The target is ribonuclease VapC, the RNA-cleaving toxin of a toxin-antitoxin pair. Its binding site is a mostly helical surface, with a nonpolar center bordered by charged side chains.

Target sequence: MERSLLDTDVYSEILRSKNPKIVERSDIYRAQFDRFTLSTVTVVELVSGLQRLQRNARIEALLDALDAEEVLPIDLDSATIAGRIHGDLVRTGRTIGHADPMIAAVAIRYALTLVTGNTQHFQRIVDLGYPLRLDDWRS

Starting minibinder, 73 residues: DMEKRRKFLEVMDTAEALLAKAKTEEEMRRILEAATRIVRELAKGDDDAAFFGRLALYKIEHEYKKAIEALRQ

Backbone model:
């Protein structure tokens, strides 16, 4: 397997342990690389969803466990890439929030394969010419 | 919710303490296997247990790998 960045939905599915294929692939990945790699954007999205439902014990458990993972910040280079991606998508009439361009930018910045169940969604970024590699652990 | 999390914290704290005292890789492996089994049993049932259980497994695995690395140095 390649060193990979998990999108928010994939990491969430792993934590819920509902999809045997994703869990199996995640186990193989951890055997090779020791830990997951996530962006701080994923942390914002997970905490936001849990906070909206007032799931404080889940937020605490998540933050405690993230010490065991690699969590990459949005640095200036990643932010610049994210801004270019977002601007290109808006210019071509594709309305998307800021999270997907930021997650893709982190994957590009750190030369990571982006693992997502929404490959069609991120393919638009590949089609624009960005060097984004995609993988899908649930297929 | 909070009560379920506390059960997982107890297993995690116990595993960490035992790993800190372990003197061999075989001891550390047995600790990991025992803690993993307990967490998996606690994780059966509802979505909260599954969520807390998955996170506990990753944290225990992390502490195990740290203990192995420390022993090998």
């Amino acid at each position: 397997m390649e060193r990979s960045l998990l999108d928010t939905d994939v990491y969430s599915e792993i934590l819920r342990s509902k999809n045997p294929k994703i869990v199996e692939r995640s186990d193989i990945y951890r055997a090779q690389f020791d830990r997951f790699t996530l962006s701080t954007v994923t942390v914002v999205e997970l905490v936001s969803g849990l906070q909206r439902l007032q799931r404080n014990a889940r937020i605490e458990a998540l933050l405690d466990a993230l010490d065991a993972e690699e969590v990459l910040p949005i640095d200036l280079d990643s932010a610049t890439i994210a801004g270019r991606i977002h601007g290109d998508l808006v210019r071509t009439g594709r309305t998307i929030g800021h999270a997907d361009p930021m997650i893709a930018a982190v994957a590009i910045r750190y030369a990571l394969t982006l693992v997502t169940g929404n490959t069609q969604h991120f393919q638009r970024i590949v089609d624009l010419g960005y060097p984004l590699r995609l993988d899908d652990w649930r297929s | 919710d909070m009560e379920k999390r506390r059960k997982f914290l107890e297993v995690m704290d116990t595993a960490e303490a035992l790993l800190a005292k372990a003197k061999t890789e075989e001891e550390m492996r047995r600790i990991l296997e025992a803690a993993t089994r307990i967490v998996r049993e606690l994780a059966k049932g509802d979505d909260d247990a599954a969520f807390f259980g998955r996170l506990a497994l990753y944290k225990i695995e992390h502490e195990y790998k740290k203990a192995i690395e420390a022993l090998r140095q």

All structures and binding effects here are model predictions, not experimental findings.

The binder lays its third helix along the site. Its F51, F52, L55 and Y58 cover a patch that includes target I14, L15, F36 and A61, while its D47, D48 and E61 pair with basic target residues. Each variant is compared with the working design, meaning the best one so far.

Following K65R, the complex is predicted to be more stable. Binder K65, late in helix 3, rests against target D34 and forms a salt bridge with it. Arginine keeps the packing without the bridge, so the contacts do not explain the gain. The change is carried forward.

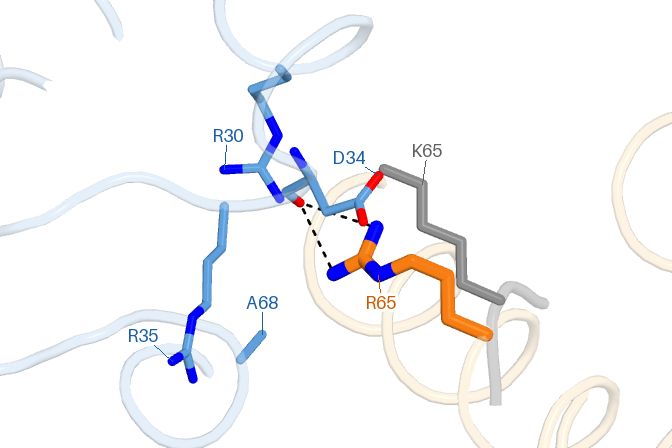
K65R near target R30, D34, R35 and A68, with the old side chain gray, the new one orange and target residues blue. Each close-up shows one of several predicted models, with close polar atoms joined by dashes; a bond that most other predictions lack is treated as absent in the text.

Predicted binding under R5H/R65H is impaired. In helix 1, binder R5 forms salt bridges with target E60 and D64, and the shorter, mostly neutral histidine makes neither. Binder H65 only grazes target D34. Either change could be responsible, and both are dropped.

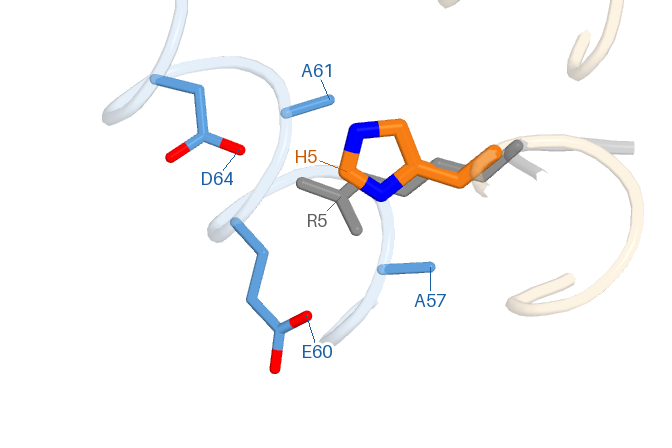
R5H near target A57, E60, A61 and D64.

Consider K59H. Relative to the working design, computed affinity is lowered. The lysine, on helix 3, pairs with target D67, whereas histidine finds no lasting partner. This acidic edge seems to suit a long, positive side chain.

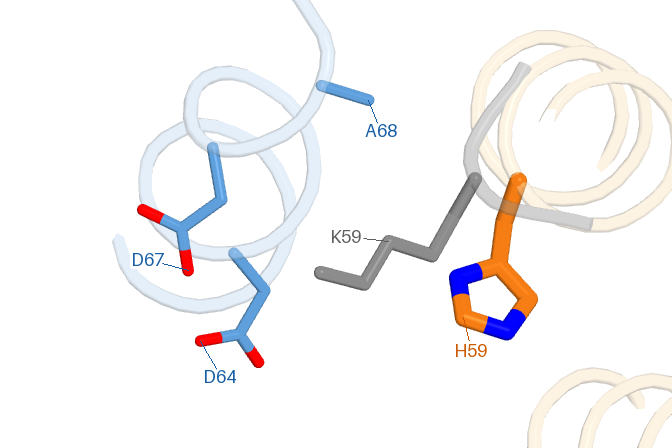
K59H beside target D64, D67 and A68.

Incorporating R54A is expected to reduce affinity sharply. Binder R54 lies against target I14 and L15 and hydrogen-bonds to target S17. With alanine, the binder cannot be placed reliably, perhaps because a methyl group replaces neither the long stem nor the polar tip.

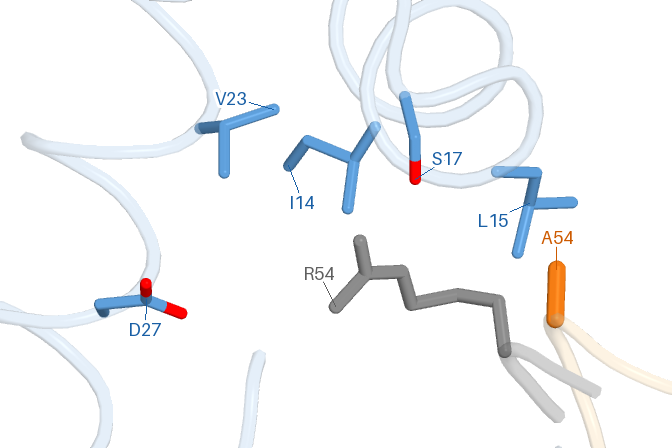
R54A with target I14, L15 and S17.

In comparison to the working design, the variant carrying Y58E shows a large loss of predicted affinity. The tyrosine sits against target I14, R30 and F36. Glutamate holds none of these contacts, the binder shifts, and its R5, F51 and R54 each lose some packing. A carboxylate appears to be a poor substitute for a ring here.

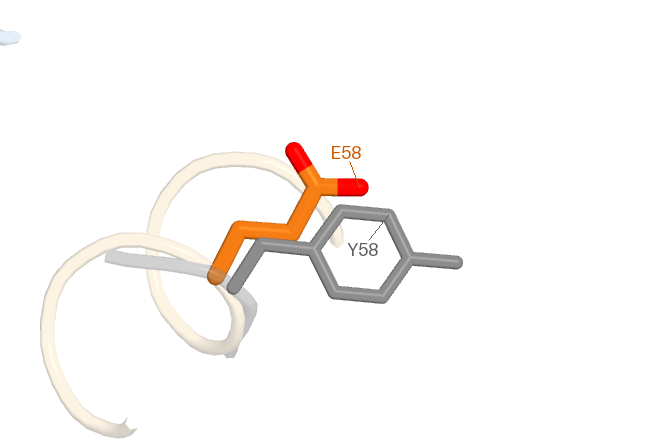
Y58E, with the old binder laid onto the new pose.

Following F52L/Y58F, the modelled complex is much less stable. Binder F52 covers target A57, R58 and A61, while the smaller leucine only brushes the two alanines. Binder F58 keeps the tyrosine's partners, but other contacts rearrange, and binder E61 loses its salt bridge to target R30. This variant alone cannot separate the two changes.

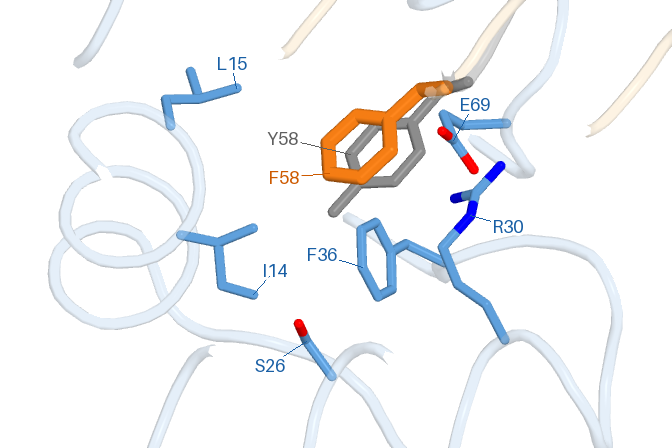
Y58F among target I14, L15, R30 and F36.

Predicted binding under F51R is severely impaired. The phenylalanine lies against target L15 and R58, and the variant has no dependable binding geometry. A positive charge is probably unwelcome between a leucine and another arginine.

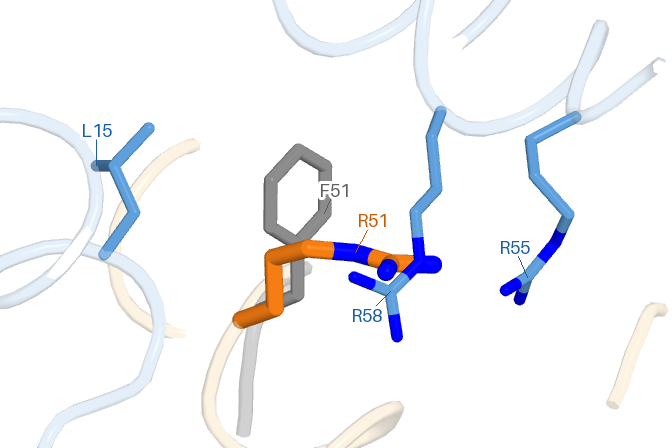
F51R laid onto the earlier design's pose, with target L15, R55 and R58.

Consider F52Y/H62R, for which computed affinity is lowered. Binder Y52 keeps the ring's packing and adds a hydrogen bond to the backbone of target R58. Binder R62 touches target A68 as histidine did, but brings its charge close to target R35, and binder K59 loses its salt bridge. Repulsion is a plausible cause, though neither change is tested alone.

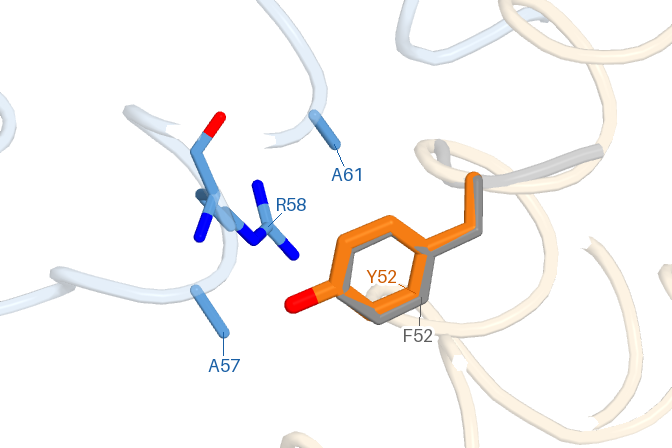
F52Y beside target A57, R58 and A61.

Incorporating Y58F alone is predicted to reduce affinity. The ring still meets target I14, R30 and F36 and adds target L15, but binder F51, R54 and K59 each lose a contact. The hydroxyl may help seat the helix. The loss is smaller than with F52L/Y58F, suggesting that F52L carries its own cost in that pair.

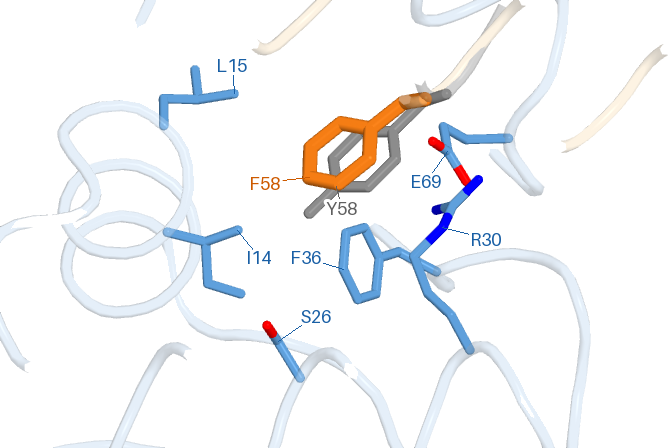
Y58F with target I14, L15, R30 and F36.

Compared with the working design, the A50W variant shows a large loss of modelled affinity. The alanine, on helix 3, just skims target L15 and R16, and tryptophan skims only the leucine. The contacts leave the loss unexplained, although so much bulk may be hard to accommodate.

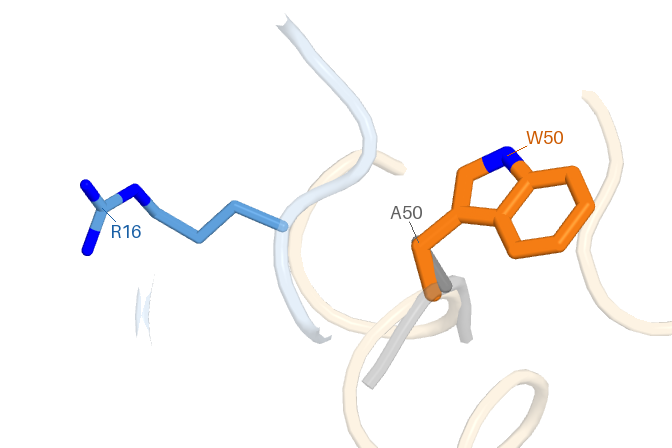
A50W near target R16.

Following Y58F/H62D, the complex is predicted to be less stable. Both positions keep their packing partners, and binder D62 gains a salt bridge with target R35. Since Y58F alone is also unfavorable, the new charge pair apparently cannot make up for the missing hydroxyl.

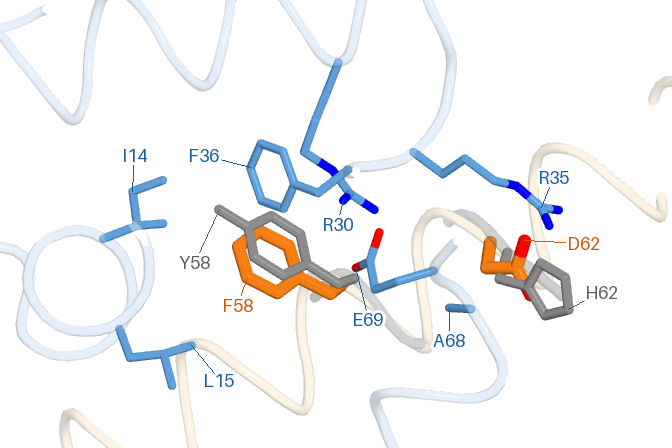
Y58F/H62D with target I14, R30, R35, F36 and A68.

Computed binding under F52H/Y58Q is greatly impaired. The original rings cover separate patches, around target A61 and target F36, and without them no reliable placement emerges. Smaller, more polar side chains probably cover these surfaces poorly, but each change's share is unknown.

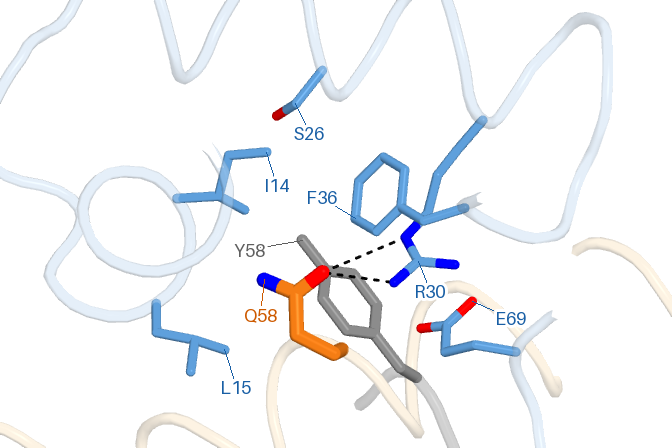
Y58Q near target I14, R30 and F36.

Consider L55Y. Predicted affinity falls far below that of the working design. Binder L55 nestles among target L15, A61, L62 and A65, at the heart of the site. With tyrosine, the binding geometry becomes uncertain, likely because this nonpolar hollow is too tight for a larger ring with a polar tip.

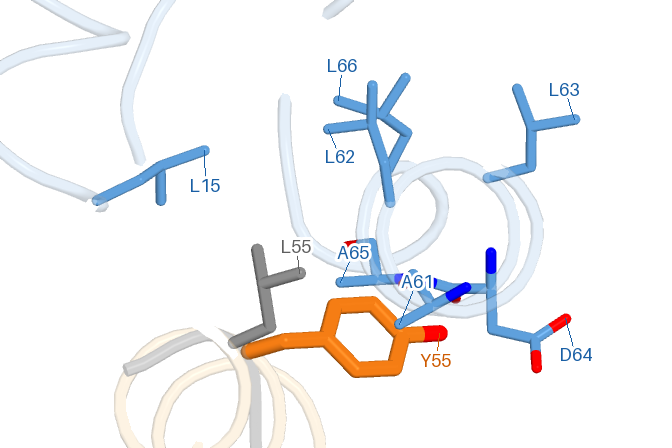
L55Y laid onto the earlier design's pose, with target L15, A61, L62 and A65.

Incorporating E10V/H62L is expected to boost affinity. Binder position 10, in helix 1, has no persistent target contact before or after. At position 62, histidine touches target A68, while leucine lies against target D67 as well, and binder K59 gains a hydrogen bond to the backbone of target D64. Better packing may contribute, but so may an indirect effect of valine. Both changes join K65R in the working design.

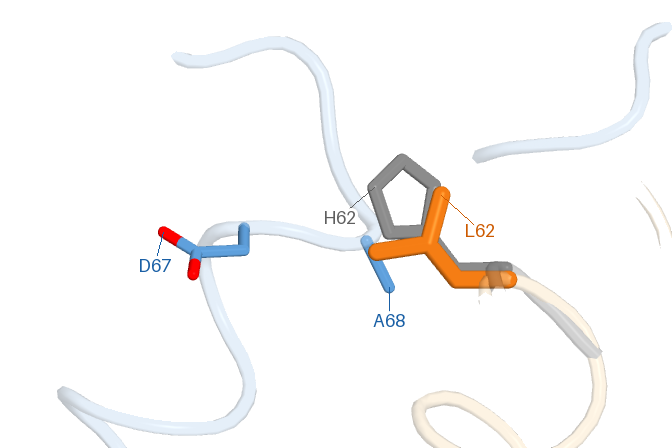
H62L beside target D67 and A68.

In comparison to this working design, the variant carrying D1S/F51Y shows a gain in predicted affinity. The binder's first residue, in a loop, only grazes target A57 in either form. Binder Y51 retains the packing against target L15 and R58 and adds a hydrogen bond to that arginine's backbone. The bond is a plausible source of the gain, though the changes are not separated. Both are kept.

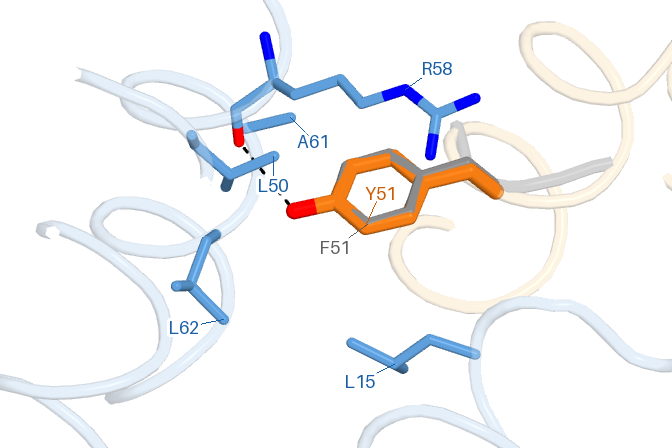
F51Y among target L15, L50, R58, A61 and L62.

Modelled binding under K59N is severely impaired. The lysine now engages both the backbone of target D64 and the charge of target D67, and the asparagine variant cannot be positioned with confidence. As with histidine, lost reach and charge are the likely reasons.

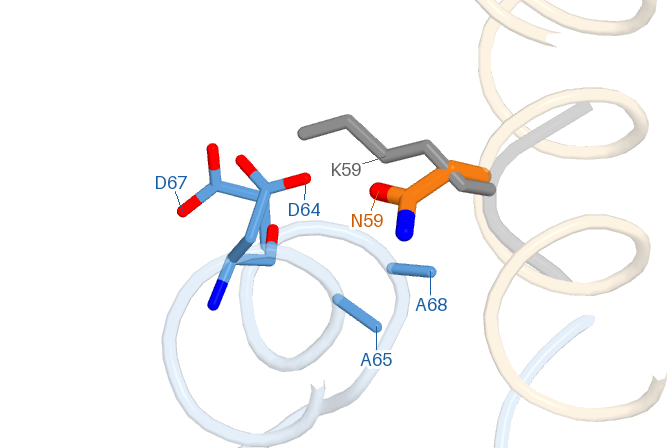
K59N laid onto the earlier design's pose, with target D64, A65, D67 and A68.

Consider Y58F in the present working design. Computed affinity is lowered, this time by a wide margin. The ring keeps its partners, yet binder R54 loses its packing with target I14, binder L55 parts from target L62, and binder K59 loses its hydrogen bond. The hydroxyl again seems to matter, although no hydrogen bond of its own is evident.

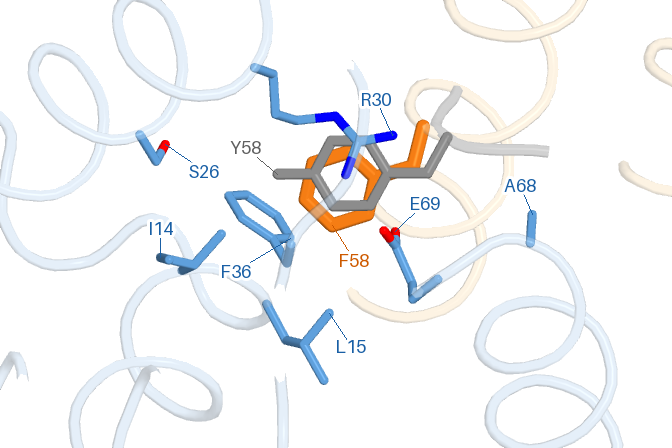
Y58F near target I14, R30, F36 and E69.

Incorporating Y58W is predicted to reduce affinity greatly. Tryptophan keeps the tyrosine's partners, reaches target Y11 and L15, and adds a backbone hydrogen bond with target R30. However, binder R54, L55 and K59 lose the same contacts as in the preceding variant. The larger ring may win its contacts at the expense of the whole helix's fit.

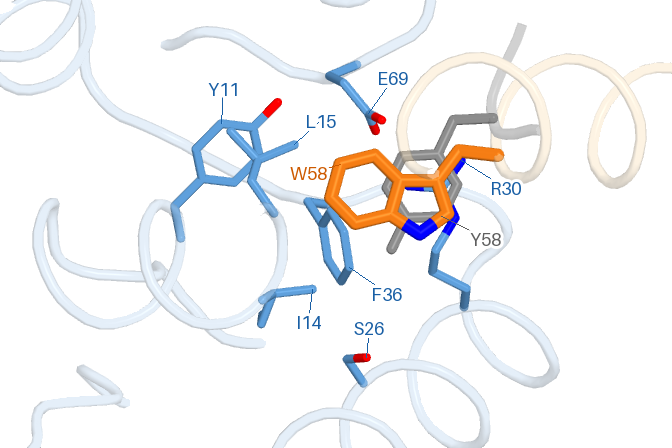
Y58W among target Y11, I14, L15, R30 and F36.

The best design overall carries D1S/E10V/F51Y/H62L/K65R. It is predicted to bind far better than the start, and its interface is modelled with confidence.

Final sequence: SMEKRRKFLVVMDTAEALLAKAKTEEEMRRILEAATRIVRELAKGDDDAAYFGRLALYKIELEYRKAIEALRQ

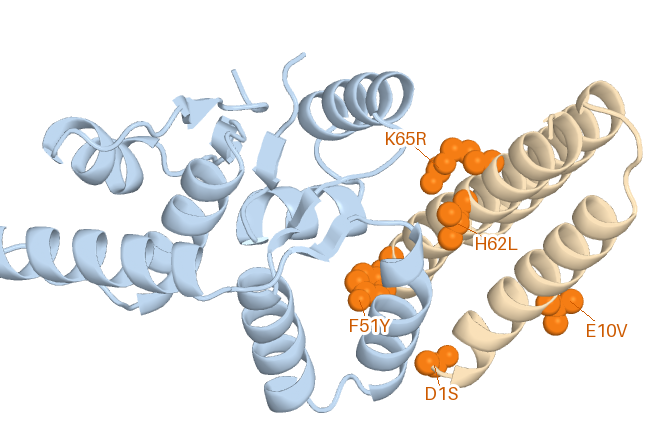
The whole final complex, with the target pale blue, the binder pale orange and side chains that differ from the start as orange spheres.

Against this target, the predictions favor an interface carried by binder helix 3. Its core consists of tyrosine at 51, phenylalanine at 52, leucine at 55 and, quite specifically, tyrosine at 58. Long, positive side chains flank this core, with R54 reaching target I14, L15 and S17, and K59 pairing with target D67. Arginine is preferred at 65, while leucine at 62 and arginine at 5, like tyrosine at 51, draw their support from paired changes. Binder D47, D48 and E61 complement the target's basic rim, though no variant tests them.

The predictions disfavor charge at binder positions 51 and 58, extra bulk at 50, 55 and 58, and shorter side chains at 54, 59 and probably 52. They favor an added contact most when the rest of the helix keeps its fit.